The target is TusD, a sulfurtransferase complex subunit from the aphid symbiont Buchnera aphidicola; in bacteria, TusD helps relay sulfur for tRNA modification. The binder is a nanobody. Every structure and every ranking here comes from computation, and no experiment stands behind any of them.

Target sequence: MKFTIIVSSGIEKQGLISAYLFSYHLLKLKHKLIGVFFYSEGVLNSNSMILKKEKKLDVICKWEFLSNKFHFPLHICSNAGLRKGILSNVDAGILGFQEGNLRNSFQYSGLSEWFALVSKCDRMIHF

Starting nanobody: QVQLQESGGGLVQAGGSLRLSCAASGRTFSIKTMGWFRQAPGKEREFVAAVSRDDGSTYYADSVKGRFTISRDNAKNTVFLQMNSLKPEDTAVYYCAGAYGRGYTSDPDYYFYWGKGTQVTVSS

This is the structural model for those sequences.
């Protein structure tokens, strides 16, 4: 079964952790996760400049490891990202900053990528 | 939306070479991996090769390693498959495919965009 996971929960919220655990277990059960889409407050999870006191408590690092191992994309809604101060290196350069704060493993995405996920997945779960 | 168009297929004798091209148009900036699959009549679509945008890493099915070379021209959003030492077993329709993920996968379910295919026929 092909899954898409949608995350609107911001940093330090249970929705982010629940989405990760659900994704981990569906992959262990040999289902396919074809993408994770972060929007609304969820885009804040892609901020590379958030300090973590303990690396083992960093759920985003766990997401990145899982994404790399199972080859699924981590999408963020580009409009929501820009409104909430999440900049790619390209956008940061245009605005006069030395570098952006979008974590390398995440990619800007919009309606085109959203519709591709919707049309391809069997189940879509929102956290 | 992304559209993929293959070209360069045709008829060639065993031992010969062909170069396939795949041009991507539309909203291509979000495509992080492009690859080639092939399908012979009555068989399932099988992975041939892929190239990653991140570091240019290339990946090949065992059956084509050493004979096929995948490359990408990022400026033109084009991917090439150089096929050398062709065998009759390489006869198939070759499809270009695009994926959002940065990692390589041989699973066609992770590729979201597909060309219409180009026929490659290798005669003995």
């Amino acid at each position: 079964m092909k899954f898409t996971i949608i995350v609107s929960s911001g940093i330090e919220k249970q929705g982010l952790i629940s989405a990760y655990l659900f994704s981990y277990h569906l992959l262990k059960l040999k289902h396919k996760l074809i993408g994770v889409f972060f929007y609304s407050e969820g885009v804040l999870n892609s901020n590379s400049m958030i300090l973590k006191k303990e690396k083992k408590l960093d759920v985003i690092c766990k997401w990145e490891f899982l994404s790399n191992k199972f080859h699924f994309p981590l999408h963020i809604c580009s409009n929501a990202g820009l409104r909430k101060g999440i900049l790619s290196n390209v956008d940061a350069g245009i605005l006069g900053f030395q570098e952006g704060n979008l974590r390398n493993s995440f990619q800007y995405s919009g309606l085109s990528e959203w519709f591709a996920l919707v049309s391809k997945c069997d189940r879509m779960i929102h956290f | 939306q992304v559209q993929l168009q293959e070209s360069g297929g045709g008829l060639v004798q065993a031992g010969g070479s062909l170069r396939l091209s795949c041009a991507a148009s539309g909203r291509t900036f979000s495509i992080k991996t492009m690859g080639w699959f092939r399908q012979a009549p009555g068989k399932e679509r099988e992975f041939v090769a892929a190239v990653s945008r991140d570091d240019g890493s290339t990946y090949y099915a065992d059956s084509v390693k050493g004979r096929f070379t995948i490359s990408r021209d990022n400026a033109k959003n084009t991917v090439f498959l150089q096929m050398n030492s062709l065998k009759p077993e390489d006869t198939a329709v070759y499809y270009c495919a695009g994926a959002y993920g940065r990692g390589y996968t041989s699973d066609p379910d992770y590729y979201f965009y597909w060309g219409k295919g180009t026929q490659v026929t290798v005669s003995s």

Residues are numbered sequentially along each chain as shown, not by an antibody scheme.

The site on the target mixes several characters. I34, A116 and L117 offer greasy surface, with P73 and H75 nearby. K2, K32 and K120 bring positive charge, E113 brings negative charge, and the strand Q107 to S109 exposes some backbone. The nanobody meets this mostly with its long CDR3 loop, helped by CDR1. In the starting model, binder R27 pairs with target E113, while D107 and D109 pair with target lysines.

Each trial mutates the parent, meaning the best design so far. A mutant that comes out ahead becomes the next parent.

## Trial 1: position 112

Q: F112, late in CDR3, lies against the target's I34, A116, L117 and K120. What does F112M do to the prediction?

A: It comes out ahead, and M112 joins the parent. Yet the modelled contacts shrink: M112 touches only I34 and K120, and D109 loses a backbone H-bond to K120. Methionine is still greasy enough for this patch, but the contacts don't explain the gain.

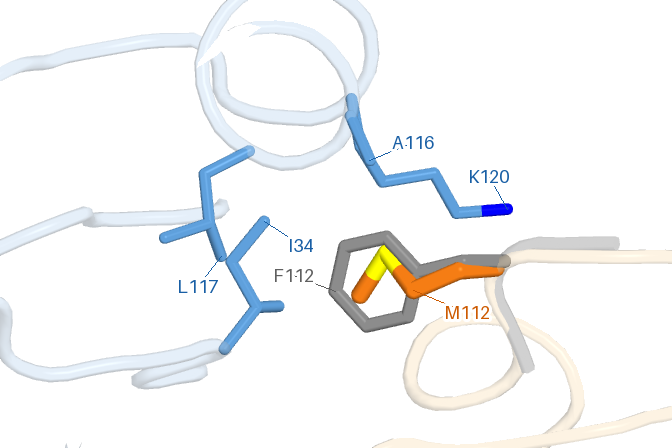
F112M, with the old side chain in gray, the new one in orange and target residues I34, A116, L117 and K120 in blue. The close-ups each come from a single predicted structure, whose polar contacts are dashed; the text counts only contacts that most of the models share.

## Trial 2: position 110

Q: Y110 in CDR3 rests on the target's K32 and I34. How does Y110T fare?

A: Far behind the parent in the prediction, so Y110 stays. The model no longer gives residue 110 a placement it trusts. Threonine is small and has no ring, so it probably can't cover K32 and I34 as tyrosine does.

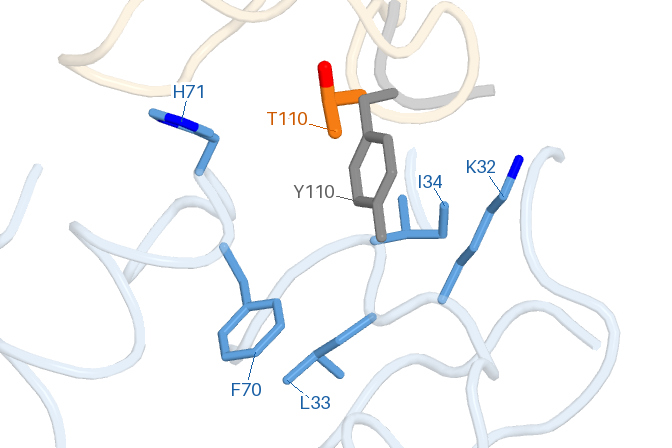
Y110T beside target residues K32, L33, I34, F70 and H71.

## Trial 3: positions 100 and 104

Q: Y100, early in CDR3, touches the target's P73, H75, E113 and A116. Y104, at the loop's far end, makes a backbone H-bond to H71. What follows from Y100K/Y104T?

A: The pair comes out far behind in the prediction, and the parent is unchanged. Neither new residue is placed with confidence. Losing the aromatic ring at 100 may matter, but the two mutations arrive together and can't be separated.

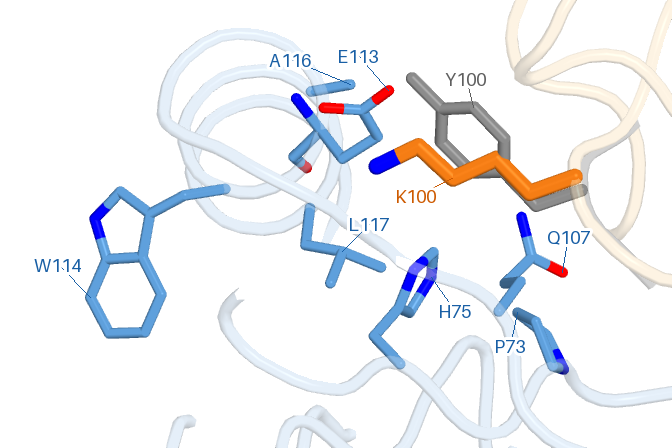
Y100K laid onto the parent's pose, near target residues P73, H75, Q107, E113, W114, A116 and L117.

## Trial 4: positions 31 and 112

Q: I31 in CDR1 has no lasting contact with the target, and M112 touches I34 and K120. Where does I31L/M112F land?

A: Level with the parent in the prediction, so the parent keeps I31 and M112. F112 regains A116 and L117, and D109 regains its backbone H-bond to K120, while L31 still touches nothing steadily. Both phenylalanine and methionine seem to suit this greasy patch, and extra contacts alone don't lift the ranking.

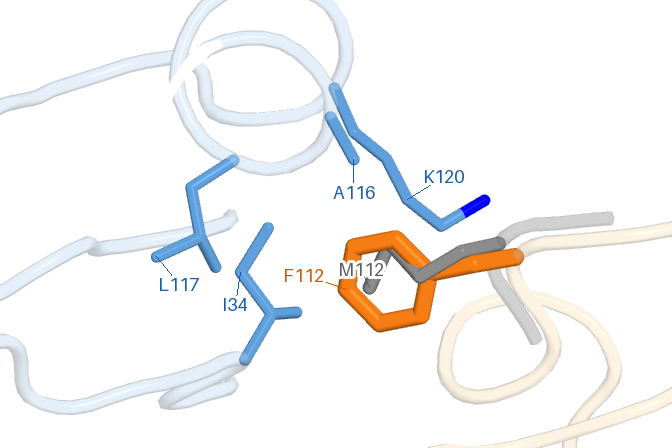
M112F against target residues I34, A116, L117 and K120.

## Trial 5: positions 102 and 107

Q: The side chain of R102 in CDR3 H-bonds to the backbone of the target's N104, and D107 forms a salt bridge with the target's K32. What does R102H/D107A do?

A: It falls far behind in the prediction, and the parent stands. Neither new side chain is confidently placed. Alanine has no charge to offer K32, a plausible part of the loss, though R102H may share the blame.

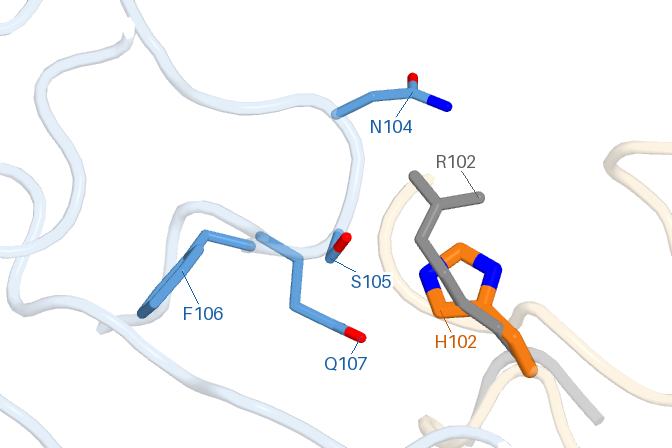
R102H laid onto the parent's pose, near target residues N104, S105, F106 and Q107.

## Trial 6: positions 27, 100 and 108

Q: R27 in CDR1 pairs with the target's E113. Y100 touches P73, H75, E113 and A116, and P108 only grazes K120. How does R27N/Y100R/P108V compare?

A: Far behind in the prediction, with the parent unchanged and all three new residues poorly resolved. R27N removes a positive charge facing E113, and Y100R removes a ring. Either could hurt, but the trial can't say which does.

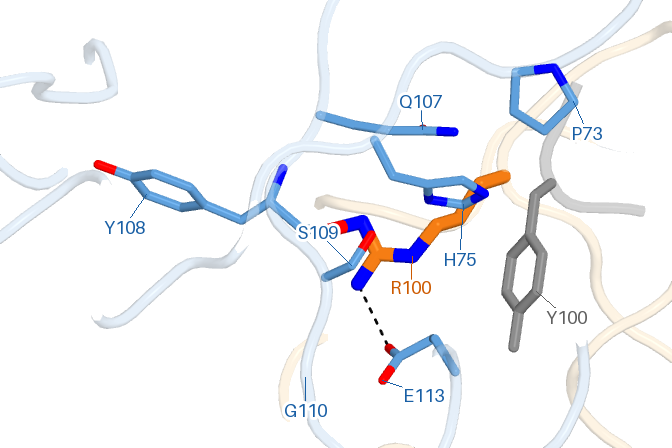
Y100R near target residues P73, H75, Q107, Y108, S109, G110 and E113.

## Trial 7: positions 32 and 100

Q: The binder's own K32, in CDR1, lies along the target's Q107, while Y100 keeps its contacts with P73, H75, E113 and A116. What comes of K32M/Y100K?

A: This pair also lands far behind in the prediction, and the parent carries on. Neither residue has a trusted placement. A lysine at 100 could in principle attract E113, so charge is evidently not enough here; the missing ring is again a possible cause, with K32M as a confounder.

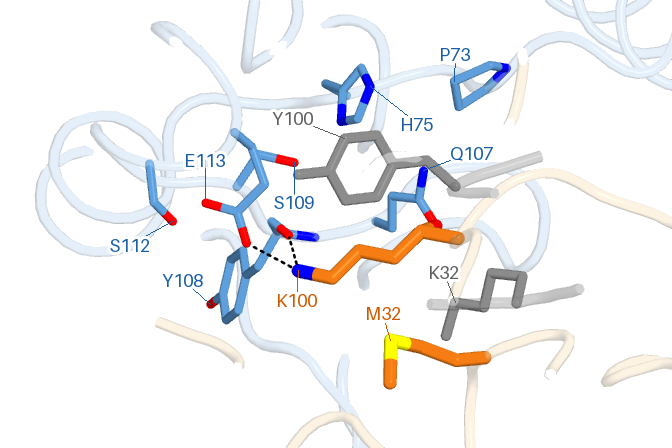
Y100K and K32M near target residues P73, H75, Q107, Y108, S109, S112 and E113.

## Trial 8: position 100

Q: Now Y100 changes alone, to aspartate, leaving its neighbors P73, H75, E113 and A116 as they were. How does Y100D do?

A: It comes out far behind in the prediction, so Y100 remains. This time nothing else has changed, and the loss belongs to this mutation. Aspartate has no ring to lay on the surface, and its negative charge is a likely poor match for E113.

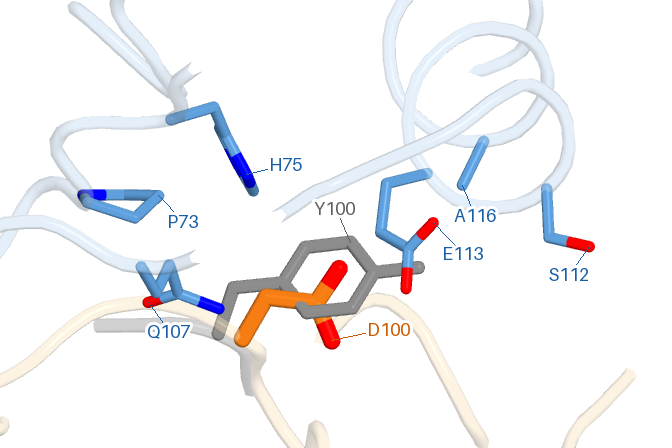
Y100D laid onto the parent's pose, near target residues P73, H75, Q107, S112, E113 and A116.

## Trial 9: positions 30, 100 and 104

Q: S30 in CDR1 H-bonds to the target's E113 and, through its backbone, to Q107. Y100 touches P73, H75, E113 and A116, and Y104 has its backbone H-bond to H71. What does S30V/Y100F/Y104N bring?

A: It comes out ahead in the prediction, and all three mutations enter the parent. V30 keeps contact with E113 but loses both H-bonds. F100 holds every earlier contact, adds L117 and gains a backbone H-bond to Q107. The N104 side chain H-bonds to the backbone of the target's F70 and H71, while R102 loses its H-bond to the target's own N104. Keeping a ring at 100 probably helps, but credit can't be divided among the three.

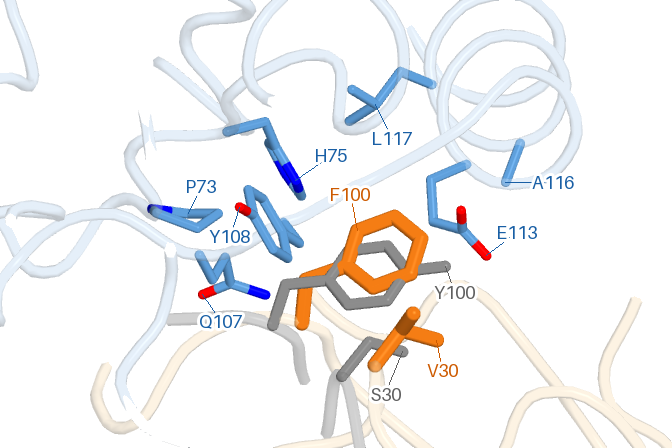
Y100F and S30V near target residues P73, H75, Q107, Y108, E113, A116 and L117.

## Trial 10: positions 101, 103 and 110

Q: G101 and G103 in CDR3 lightly brush P73 and H71 respectively, and Y110 covers K32 and I34. Does G101S/G103N/Y110F shift the ranking?

A: Hardly: it comes out level with the parent in the prediction, which stays as it was. S101 and N103 gain side-chain H-bonds, S101 to the backbone of H71 and N103 to H71 and the backbone of N68. F110 keeps I34, trades K32 for F72, and remains aromatic. The added polar contacts bring no visible benefit.

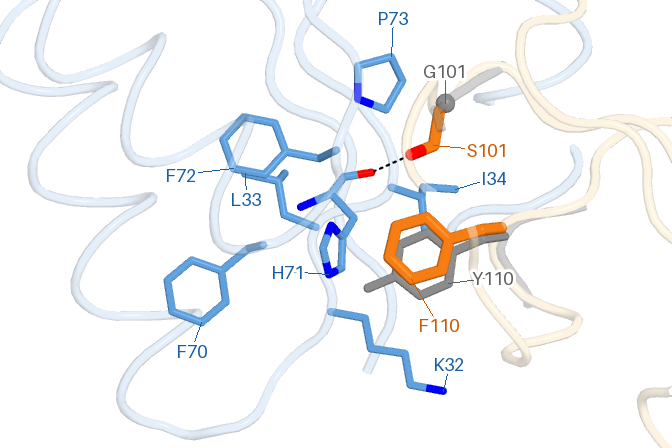
Y110F and G101S near target residues K32, L33, I34, F70, H71, F72 and P73.

## Trial 11: positions 109 and 112

Q: D109 in CDR3 forms salt bridges with the target's K2 and K32, and M112 touches I34, L117 and K120. What does D109E/M112L do?

A: It drops far behind in the prediction, and the parent is kept. Both residues lose their trusted placement. Glutamate has the same charge as aspartate but is longer, so the fit between the two lysines may be strict; M112L could contribute too.

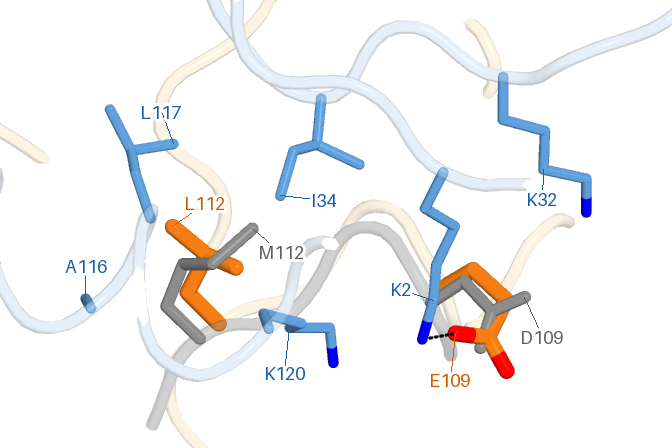
M112L and D109E near target residues K2, K32, I34, A116, L117 and K120.

## Trial 12: positions 52 and 55

Q: S52 and D55 sit in CDR2, and neither has a lasting contact with the target. Can S52I/D55S matter?

A: It comes out ahead in the prediction, and both mutations join the parent. I52 and S55 still make no steady contact with the target, so the interface offers no explanation. Any effect would have to be indirect, and the pair can't be split.

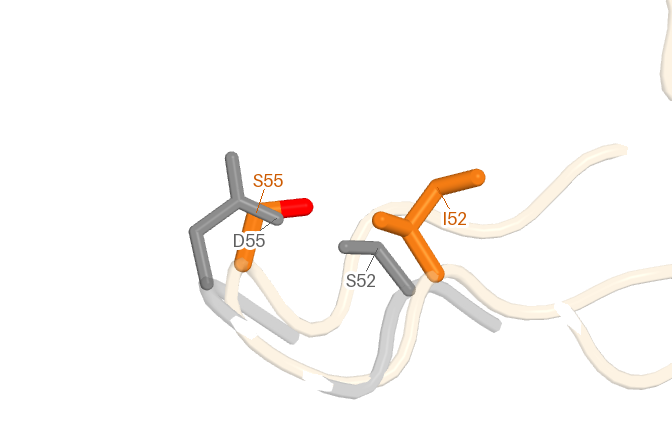
S52I and D55S in CDR2, with no target residue close enough to be drawn.

## Trial 13: positions 27 and 112

Q: R27 holds its salt bridge with E113, and M112 touches I34, A116, L117 and K120. How does R27Y/M112I rank?

A: Behind the parent in the prediction, though not among the heaviest losses; the parent stays. Y27 still touches E113 but can't form the salt bridge. I112 reaches only A116 and K120, and F100 lets go of A116. Lost charge pairing and a shorter, branched side chain are both plausible causes.

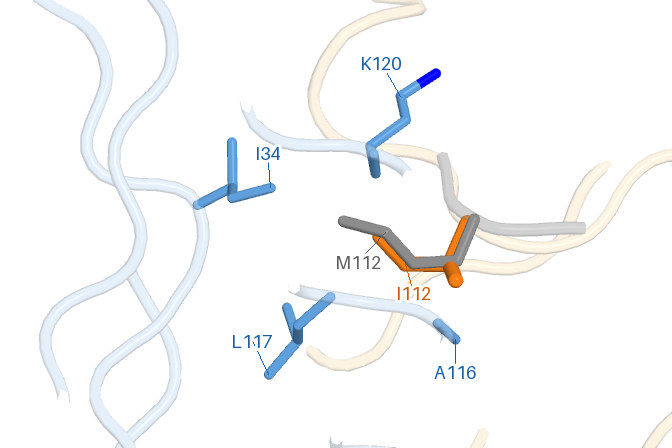
M112I near target residues I34, A116, L117 and K120.

## Trial 14: positions 30 and 103

Q: V30 rests against E113, and G103 just brushes H71. What happens with V30H/G103A?

A: The pair comes out far behind in the prediction, leaving the parent as it was. On paper the contacts look richer: H30 H-bonds to E113 and to the backbone of Y108, and A103 sits closer on H71. F100 does lose P73, but the contacts don't account for so large a drop.

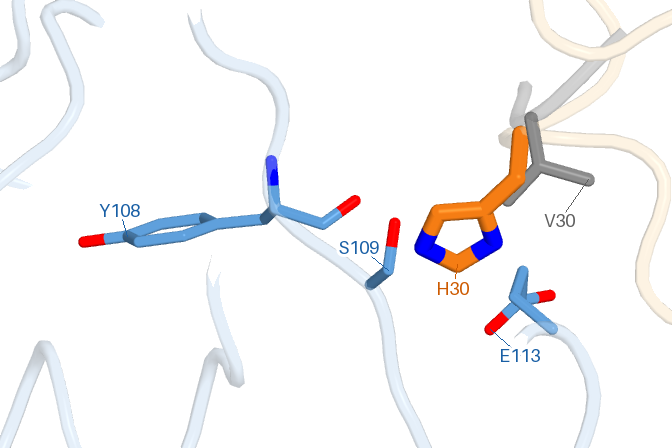
V30H near target residues Y108, S109 and E113.

## Trial 15: positions 104, 110 and 111

Q: The N104 side chain H-bonds to the backbone of F70 and H71, Y110 covers K32 and I34, and Y111 makes a backbone H-bond to K120. Where does N104D/Y110W/Y111N end up?

A: Far behind in the prediction, with none of the three new residues confidently placed. The parent holds. Tryptophan is bulkier than tyrosine and may not fit at 110, but any of the three could be responsible.

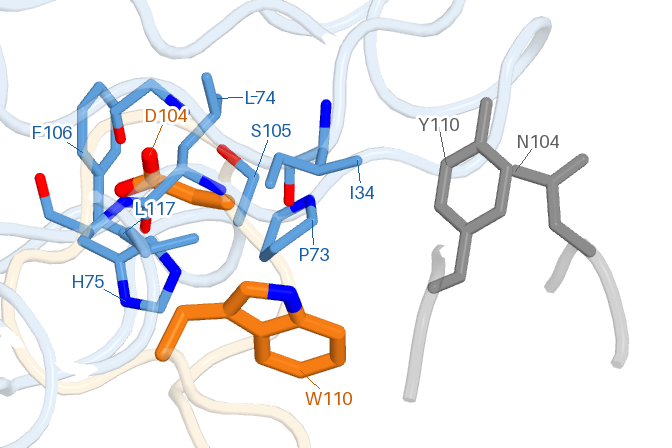
Y110W and N104D laid onto the parent's pose, near target residues I34, V36, P73, L74, H75, S105, F106 and L117.

## The best design

The overall best is the parent set in trial 12. It carries S30V, S52I, D55S, Y100F, Y104N and F112M, and it comes out far ahead of the starting design in the prediction.

Final nanobody: QVQLQESGGGLVQAGGSLRLSCAASGRTFVIKTMGWFRQAPGKEREFVAAVIRDSGSTYYADSVKGRFTISRDNAKNTVFLQMNSLKPEDTAVYYCAGAFGRGNTSDPDYYMYWGKGTQVTVSS

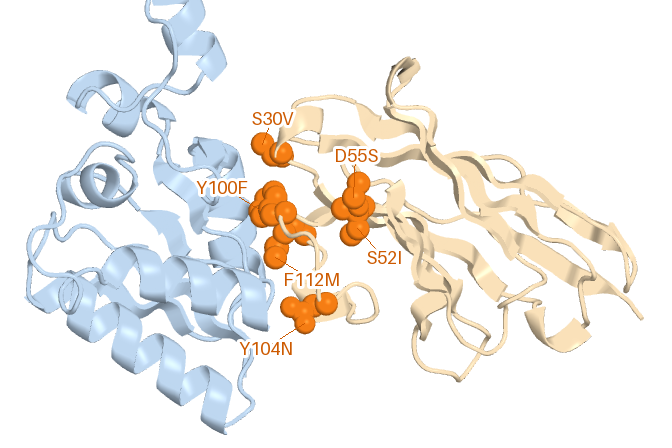
The whole final complex, with the target in pale blue, the binder in pale orange and the side chains that differ from the start as orange spheres.

## What this target wants from a binder

The predictions favor an aromatic residue at 100, set among P73, H75, E113 and A116. Tyrosine and phenylalanine both serve; aspartate alone fails badly, and lysine and arginine appear only in losing combinations. Position 110 also favors a ring over K32 and I34. Threonine alone is costly there, phenylalanine holds level in company, and tryptophan is doubtful.

Position 112 favors a greasy side chain, methionine or phenylalanine. Leucine and isoleucine appear only in losing pairs, so the case against them is weaker.

Charge seems to count where it has a partner: R27 facing E113, D107 facing K32, and D109 facing K2 and K32. Every change tried at these positions loses, but always alongside another mutation, so keeping them is the cautious choice. At 104, asparagine fits a winning combination, while threonine and aspartate appear only in losing ones.

Above all, the predictions advise against giving up the ring at 100 or 110, and against judging a mutation by its contact list alone: added H-bonds go unrewarded in trials 10 and 14, while CDR2 changes that touch nothing come out ahead.